The target is phage portal protein.

Target sequence: MNMKAFMKEELKNRGTIEFPGIDKFKDEKGKPIPFILKRLSRKEIKDIRDMYRTKKVYRDKRNRDRPVIGANGQVAVIEDYDADSAGLAIMVEAFVQPKLDDPELMEYYGVVDRLDMPQIIFSDKEDFIYADDCVMAACGLKEQEDENEVIEELKN

Starting minibinder: MPKDGEPLSEKELKEAAEEIRLAFEYLIKVMSKKSALRFAYQFLRYEIDLSLEQQIEAAKKLLKELREEGKNERLREYVEDFIKYLEKQ

Co-folded model of the target and the binder:
């Protein structure tokens, strides 16, 4: 089989995409400075989300913090997913302009945690929703709440 | 008034209506309606250089065309809501 038929240069680079900016940040001519976003791959997004997934052994504090043994004889495990932090991390990673975790920008606002920057820069609720929708559009995502932790919290 | 633009020529009106149609055909697929309306306004205002009044004029032309076509109810609904959005600006 000739693998060269599957070798396309345009598939190696996802590139960036530009969106209209918001009125808070205008250039010298009064035009909103455009957003420039990376088109994060599915793997990149999965890797970010995995940073906010944890598995913990379920422990009984009344029994000296010993692991709980499930009905199948195995250690009970709880999976926790911080979807809000994952979403903020995806936004910070996707934004090229403004670069939300730019050191000078973070210093100006007195921010230590890069995940606090989106809500500072996009402080109006409508600005934040718009920025989030731009991230979703750039990355081919549909809805963040489909990946929420509610189902995980309800497991056993 | 800063909101009042000069009326579009017939050619400009046709081109502007086409820009609105293309924008919403894309935006329906990728954004919430509220963000799509904001995107469209900002794009038309700052990339296409249409005033608020010119956008309303072009959107109304597009709405008339969509009603005559009778085929794409979702696109028509977005354009109706876009006109309402623009009138509140």
């Amino acid at each position: 089989m000739n693998m060269k038929a599957f070798m396309k240069e345009e598939l190696k680079n996802r590139g960036t995409i530009e969106f209209p900016g918001i009125d808070k940040f205008k250039d010298e001519k009064g035009k909103p400075i455009p957003f420039i976003l990376k088109r994060l791959s599915r793997k990149e997004i999965k890797d970010i989300r995995d940073m906010y997934r944890t598995k913990k052994v379920y422990r009984d504090k009344r029994n000296r913090d010993r692991p709980v043994i499930g009905a199948n004889g195995q250690v009970a495990v709880i999976e926790d997913y911080d979807a809000d932090s994952a979403g903020l991390a995806i936004m910070v990673e996707a934004f090229v302009q403004p670069k939300l975790d730019d050191p000078e920008l973070m210093e100006y606002y007195g921010v230590v945690d890069r995940l606090d920057m989106p809500q500072i820069i996009f402080s109006d609720k409508e600005d934040f929703i718009y920025a989030d929708d731009c991230v979703m559009a750039a990355c081919g995502l549909k809805e963040q709440e489909d990946e929420n932790e509610v189902i995980e919290e309800l497991k056993n | 008034m800063p909101k009042d633009g000069e009326p579009l020529s017939e050619k400009e009106l046709k081109e502007a209506a086409e820009e609105i149609r293309l924008a919403f055909e894309y935006l329906i697929k990728v954004m919430s309606k509220k963000s799509a309306l904001r995107f469209a306004y900002q794009f038309l205002r700052y990339e296409i250089d249409l005033s608020l009044e010119q956008q309303i004029e072009a959107a109304k032309k597009l709405l008339k065309e969509l009603r005559e076509e009778g085929k794409n109810e979702r696109l028509r609904e977005y354009v109706e809501d876009f006109i309402k959005y623009l009138e509140k600006q």

All structures and binding outcomes here are computed predictions, not measurements.

## S32R and R38M

Problem: Binder loop residue S32 hydrogen-bonds to target D133. R38, on binder helix 2, touches target I22 and Y130, salt-bridges to D127 and hydrogen-bonds to the E126 backbone. Which way does predicted affinity move with S32R and R38M?

Solution: Sharply upward, and this mutant becomes the working design. In a shifted pose, R32 forms salt bridges with target D132 and D133, makes a backbone hydrogen bond with D133 and touches I129. M38 keeps only the Y130 contact. Arginine plausibly suits the neighbouring aspartates, though the edits are not separated here.

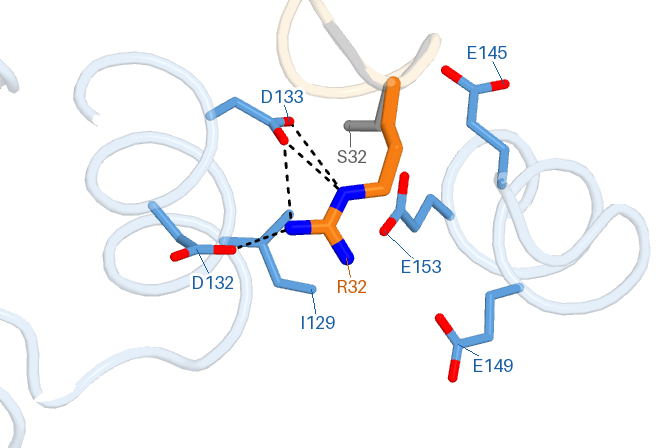
S32R near target I129, D132 and D133, with the old binder laid onto the new pose (old side chain gray, new orange, target blue). The close-ups each come from a single predicted structure, whose polar contacts are dashed; only those that persist from model to model count as bonds in the text.

## R32S and Q42N

Problem: Binder R32 pairs with those aspartates, while Q42, on helix 2, rests against target P20 and hydrogen-bonds to D23. Is predicted binding enhanced by R32S with Q42N?

Solution: No, greatly diminished, so both edits are dropped. The pose moves, and S32 hydrogen-bonds to target D133 without the salt bridges, while the shorter N42 touches P20 but misses D23. Either loss could matter.

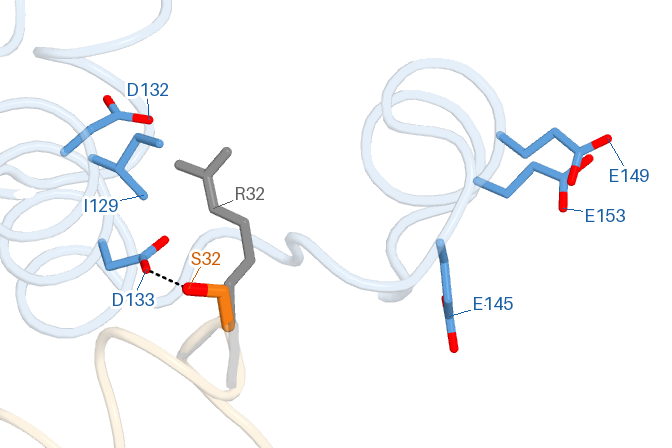
R32S near target I129, D132 and D133.

## M38R and E47K

Problem: On binder helix 2, M38 touches target Y130, and E47 pairs with target K31 close to the like-charged E18. Do M38R and E47K leave predicted binding unchanged?

Solution: Yes, essentially, and the working design stands. R38 regains its salt bridge to target D127, and K47 pairs with E18 instead of K31. The pose shifts, and binder R32 leaves target I129. Gains and losses may cancel.

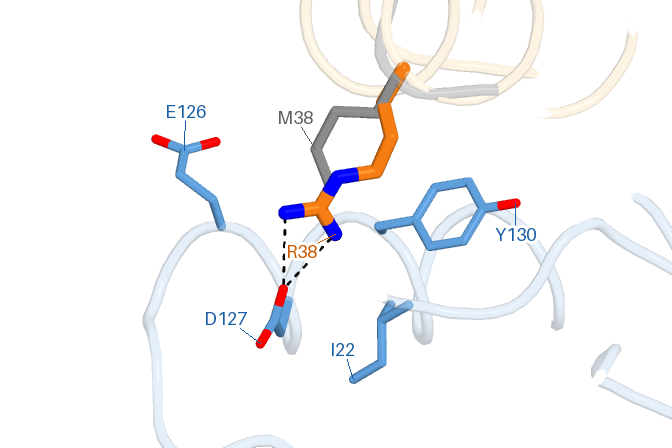
M38R near target I22, E126, D127 and Y130.

## Y41K and E47D

Problem: Binder Y41, on helix 2, has no lasting target contact, and E47 pairs with target K31. Can you tell whether Y41K with E47D damages the interface?

Solution: Binding is predicted to benefit, and both edits join the working design. The shorter D47 keeps the K31 bridge without crowding target E18, and K41 grazes target D23. As the pose adjusts, binder Q42 gains a hydrogen bond to the target G21 backbone, and R32 loses I129. Reduced repulsion may help, as may a positive charge near D23.

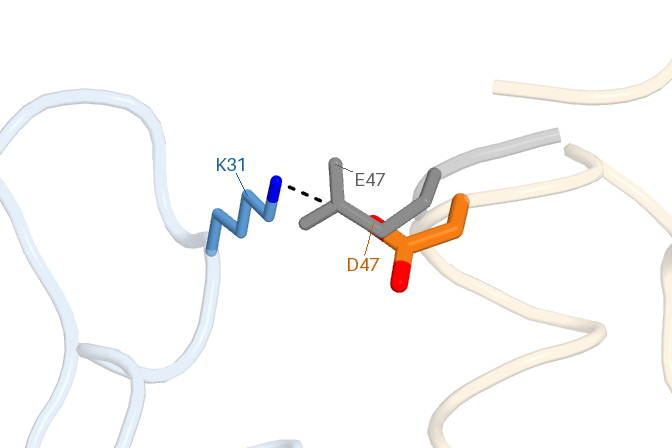
E47D beside target K31.

## Q55V

Problem: Binder Q55 sits on helix 3 with no consistent partner on the target. Is predicted binding preserved, improved or reduced following Q55V?

Solution: Improved, so V55 is carried forward. Valine has no consistent target partner either, but binder K41 now salt-bridges to target D23. The effect may be indirect, since contacts at position 55 do not explain it.

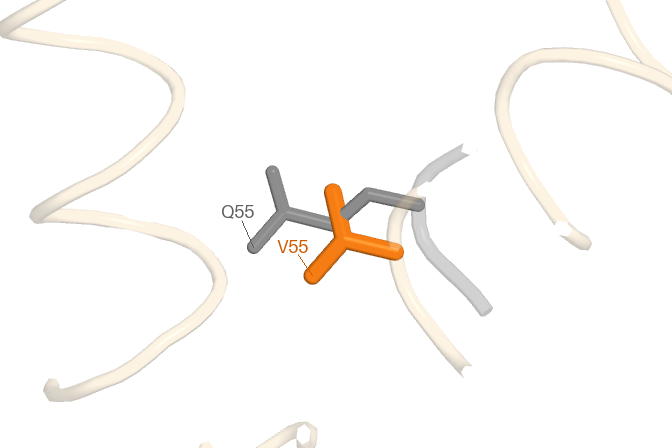
Q55V, with no target residue close enough to draw.

## M31F

Problem: Binder loop residue M31 nestles among target F19, Y130, D133 and C134. In which direction does computed affinity move with M31F?

Solution: Nowhere much, and the working design keeps M31. In a shifted pose, F31 touches the same residues plus target A137, and binder R32 regains I129. This largely nonpolar site seems to accept either hydrophobic side chain, with no clear reward for the added contacts.

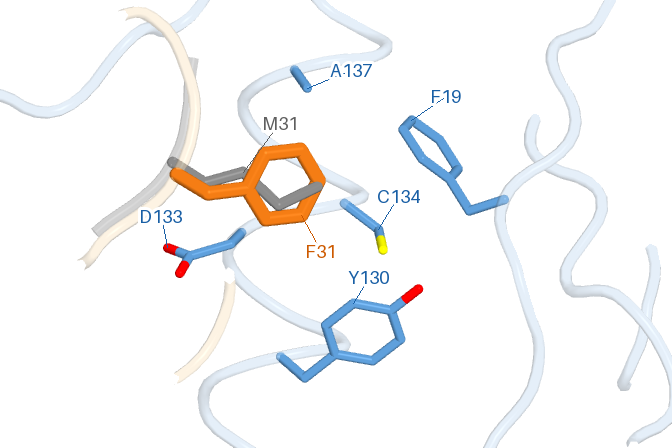
M31F among target F19, Y130, D133, C134 and A137.

## M31E and Q42M

Problem: Binder M31 occupies that site, while Q42 touches target P20 and hydrogen-bonds to D23 and the G21 backbone. Is modelled binding enhanced by M31E with Q42M?

Solution: No, severely diminished, and the mutant is set aside. No reliable pose emerges, so its contacts are unknown. Glutamate would bring charge into nonpolar surroundings, and methionine cannot reproduce glutamine's hydrogen bonds, so either edit may be responsible.

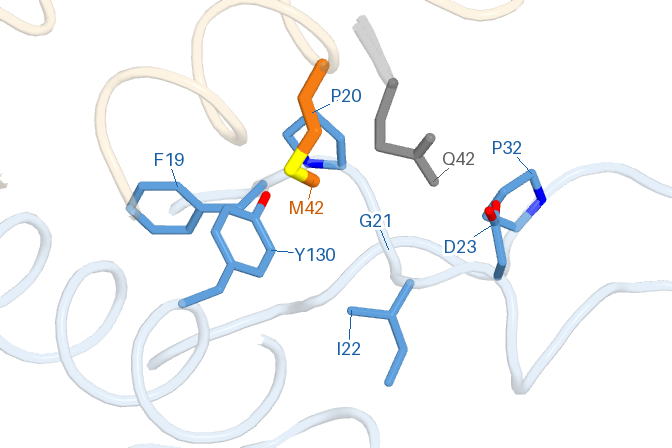
Q42M laid onto the earlier pose, near target P20, G21 and D23.

## R32S and M38R

Problem: Binder R32 bridges to target D132 and D133, and M38 lies against target Y130. Does restoring the starting residues with R32S and M38R leave predicted binding unchanged?

Solution: No, it falls steeply, and neither edit is kept. S32 hydrogen-bonds to target D133 but forms no salt bridge. R38 touches Y130 and recovers its bonds to D127 and the E126 backbone. Since M38R is tolerated alongside E47K, losing R32 is the likelier cause.

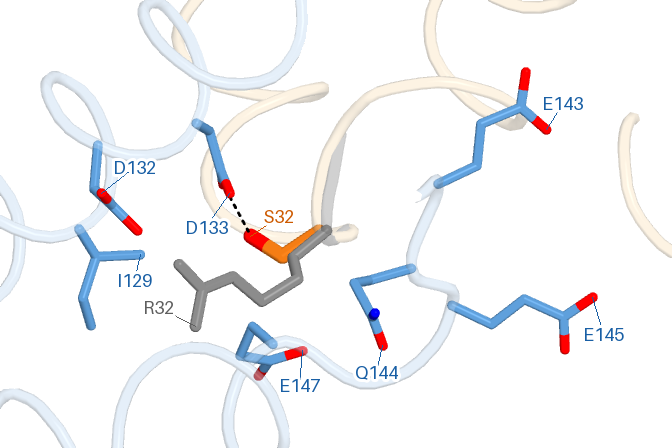
R32S near target I129, D132, D133 and E143.

## D47E

Problem: Binder D47 forms a salt bridge with target K31. Would you say that D47E damages the interface?

Solution: No, predicted binding holds about level, and D47 stays. The longer glutamate loses the bridge and only brushes target P20. This suggests that the bridge is dispensable here, and it cautions against crediting E47D alone for the earlier gain.

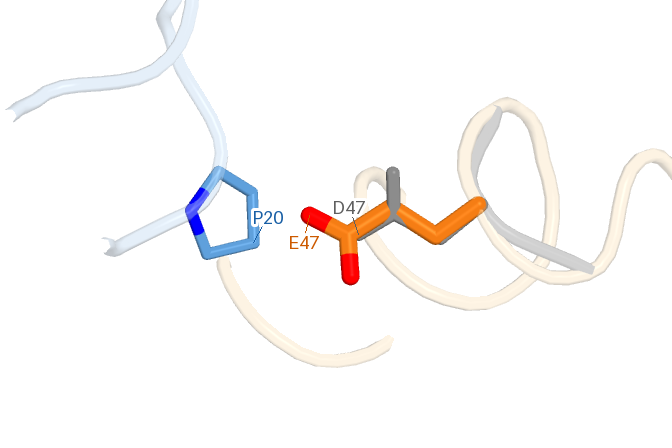
D47E near target P20, with the old binder laid onto the new pose.

## R32M and S35A

Problem: Binder R32 pairs with target D132 and D133. S35, on binder helix 2, sits against target Y130 and hydrogen-bonds to D133. Is computed binding preserved, improved or reduced following R32M and S35A?

Solution: Greatly reduced, so the working design is unchanged. The mutant cannot be placed on the target with confidence. Both edits remove polar groups that engage D133, which may leave that aspartate poorly partnered.

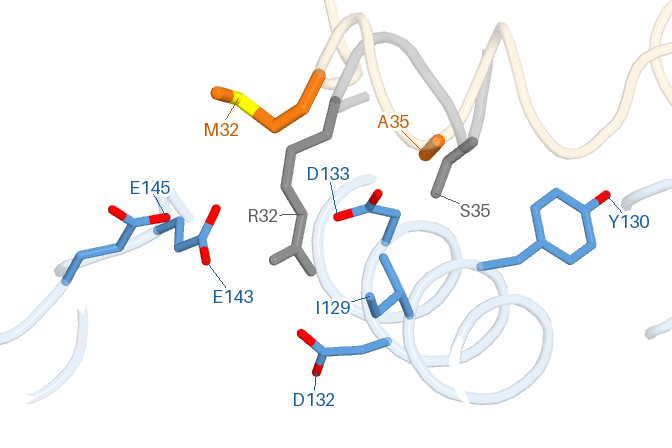
R32M and S35A laid onto the earlier pose, near target Y130, D132 and D133.

## I28M and R32K

Problem: Binder I28, on helix 1, makes no persistent target contact, while R32 engages target D132 and D133. Which way does predicted affinity move with I28M and R32K?

Solution: Downward, and both are discarded. M28 finds no steady partner. K32 still touches target D133 and keeps the backbone hydrogen bond, but its salt bridge goes to E143. Binder K33 gains a backbone hydrogen bond to target E145, and binder D81 meets target L154. Lysine may span the aspartates less well than arginine's broad guanidinium group, although I28M could contribute.

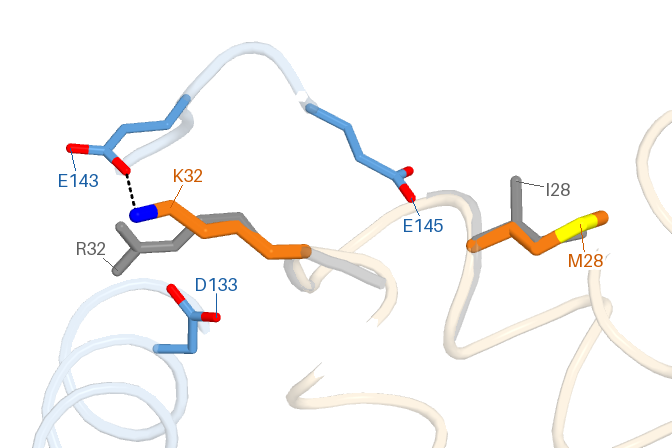
R32K and I28M with target D133, E143 and E145, the old binder laid onto the new pose.

## F39V

Problem: Binder F39, on helix 2, lies against target F19, P20 and Y130. Is predicted binding enhanced by F39V?

Solution: No, heavily diminished, so F39 stays. Valine reaches target P20 and Y130 but not F19, the pose shifts, and binder V30 loses target A137. This lone edit shows that the position matters, probably because a small branched side chain cannot fill the space among those rings.

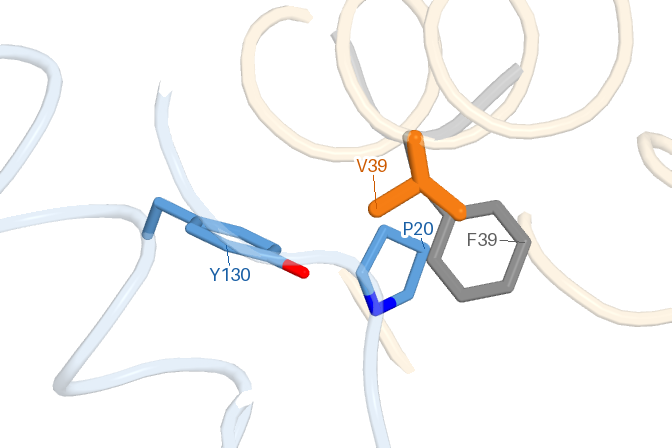
F39V near target P20 and Y130, with the old binder laid onto the new pose.

## S35T and Q42F

Problem: Binder S35 hydrogen-bonds to target D133, and Q42 to target G21 and D23. Do S35T and Q42F leave modelled binding unchanged?

Solution: No, it drops a long way, and neither edit is adopted. Without a trustworthy pose, we can only infer why. Threonine's extra methyl group may crowd target Y130 or D133, and phenylalanine offers bulk in place of hydrogen bonds.

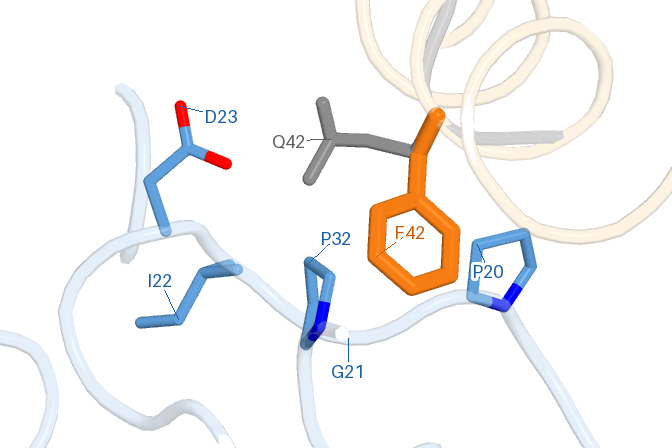
Q42F laid onto the earlier pose, near target P20, G21 and D23.

## M31Y and F39V

Problem: Binder M31 and F39 both touch target F19 and Y130. Can you tell whether M31Y with F39V damages the interface?

Solution: Yes, binding is expected to suffer badly, and the mutant is dropped. Its placement is too uncertain to read contacts from. F39V is already very costly alone, so we learn little about tyrosine at position 31.

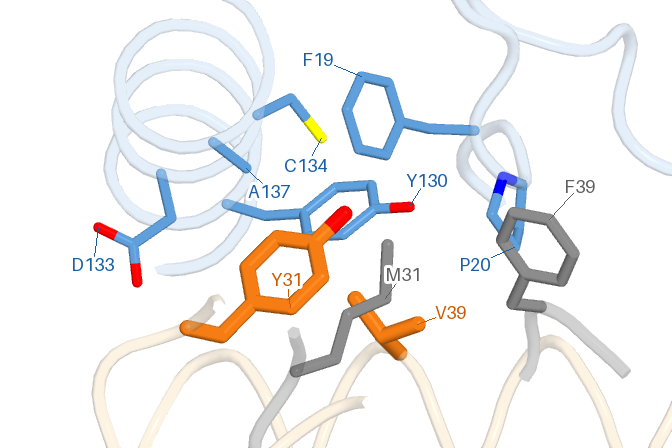
M31Y and F39V near target F19, P20, Y130 and C134.

## F43W and Y46Q

Problem: On binder helix 2, F43 only skims target P20, while Y46 leans on target K31 and P32. Is predicted binding preserved, improved or reduced following F43W and Y46Q?

Solution: Much reduced, and the working design takes neither edit. In a shifted pose, W43 still only skims P20, and Q46 keeps P32 but loses K31. Tyrosine's flat ring may be a better surface for the lysine's hydrocarbon chain, or the bulkier tryptophan may disturb the fit.

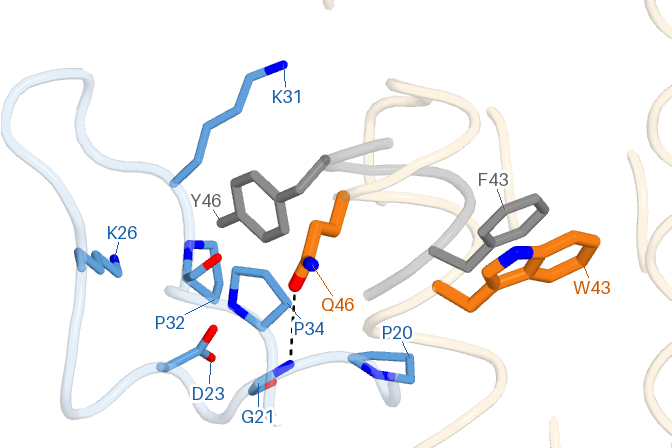
Y46Q and F43W near target P20, K31 and P32.

## M31D and F39W

Problem: Binder M31 and F39 share the surface around target F19 and Y130. Where does computed affinity go with M31D and F39W?

Solution: Far downward, so both edits are left behind. No dependable arrangement of the complex is found. Burying aspartate near target D133 is probably unfavorable, and tryptophan may be too large, but their effects cannot be told apart.

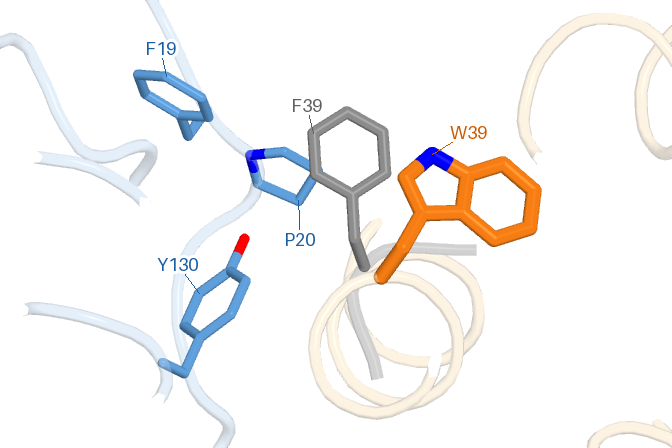
F39W laid onto the earlier pose, near target F19, P20 and Y130.

## What the target wants

The best design carries S32R, R38M, Y41K, E47D and Q55V. It is predicted to bind far better than the start, with a confidently modelled interface.

Final sequence: MPKDGEPLSEKELKEAAEEIRLAFEYLIKVMRKKSALMFAKQFLRYDIDLSLEQVIEAAKKLLKELREEGKNERLREYVEDFIKYLEKQ

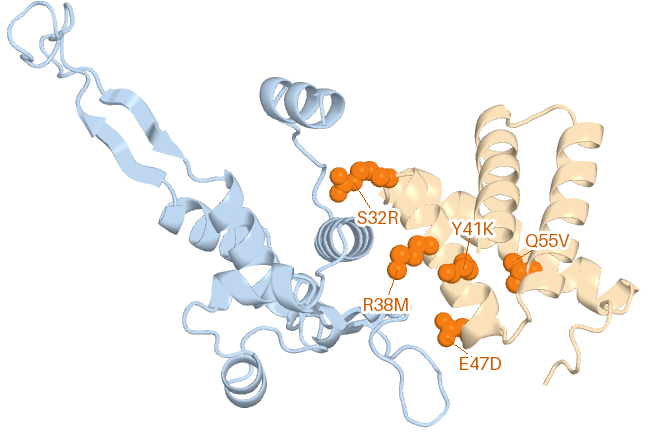
The final complex, with the target pale blue, the binder pale orange and side chains that differ from the start as orange spheres.

The predictions favor a hydrophobic centre against target F19 and Y130, with phenylalanine at binder position 39 and methionine or phenylalanine at 31. Beside it, they favor arginine at binder position 32, facing target D132 and D133. Every mutant that replaces this arginine fares worse, though each carries another edit too.

Paired edits also suggest keeping the binder's small polar S35 at target D133, its hydrogen-bonding Q42 at target G21 and D23, and its aromatic Y46 against target K31 and P32. Binder positions 38 and 47 appear more tolerant. The predictions also favor binder V55, away from the target, with binder K41 paired to target D23.

The clearest thing to avoid is shrinking binder F39 to valine. More tentatively, the predictions argue against an acid at binder position 31 and against giving up the polar contacts at 32, 35 and 42.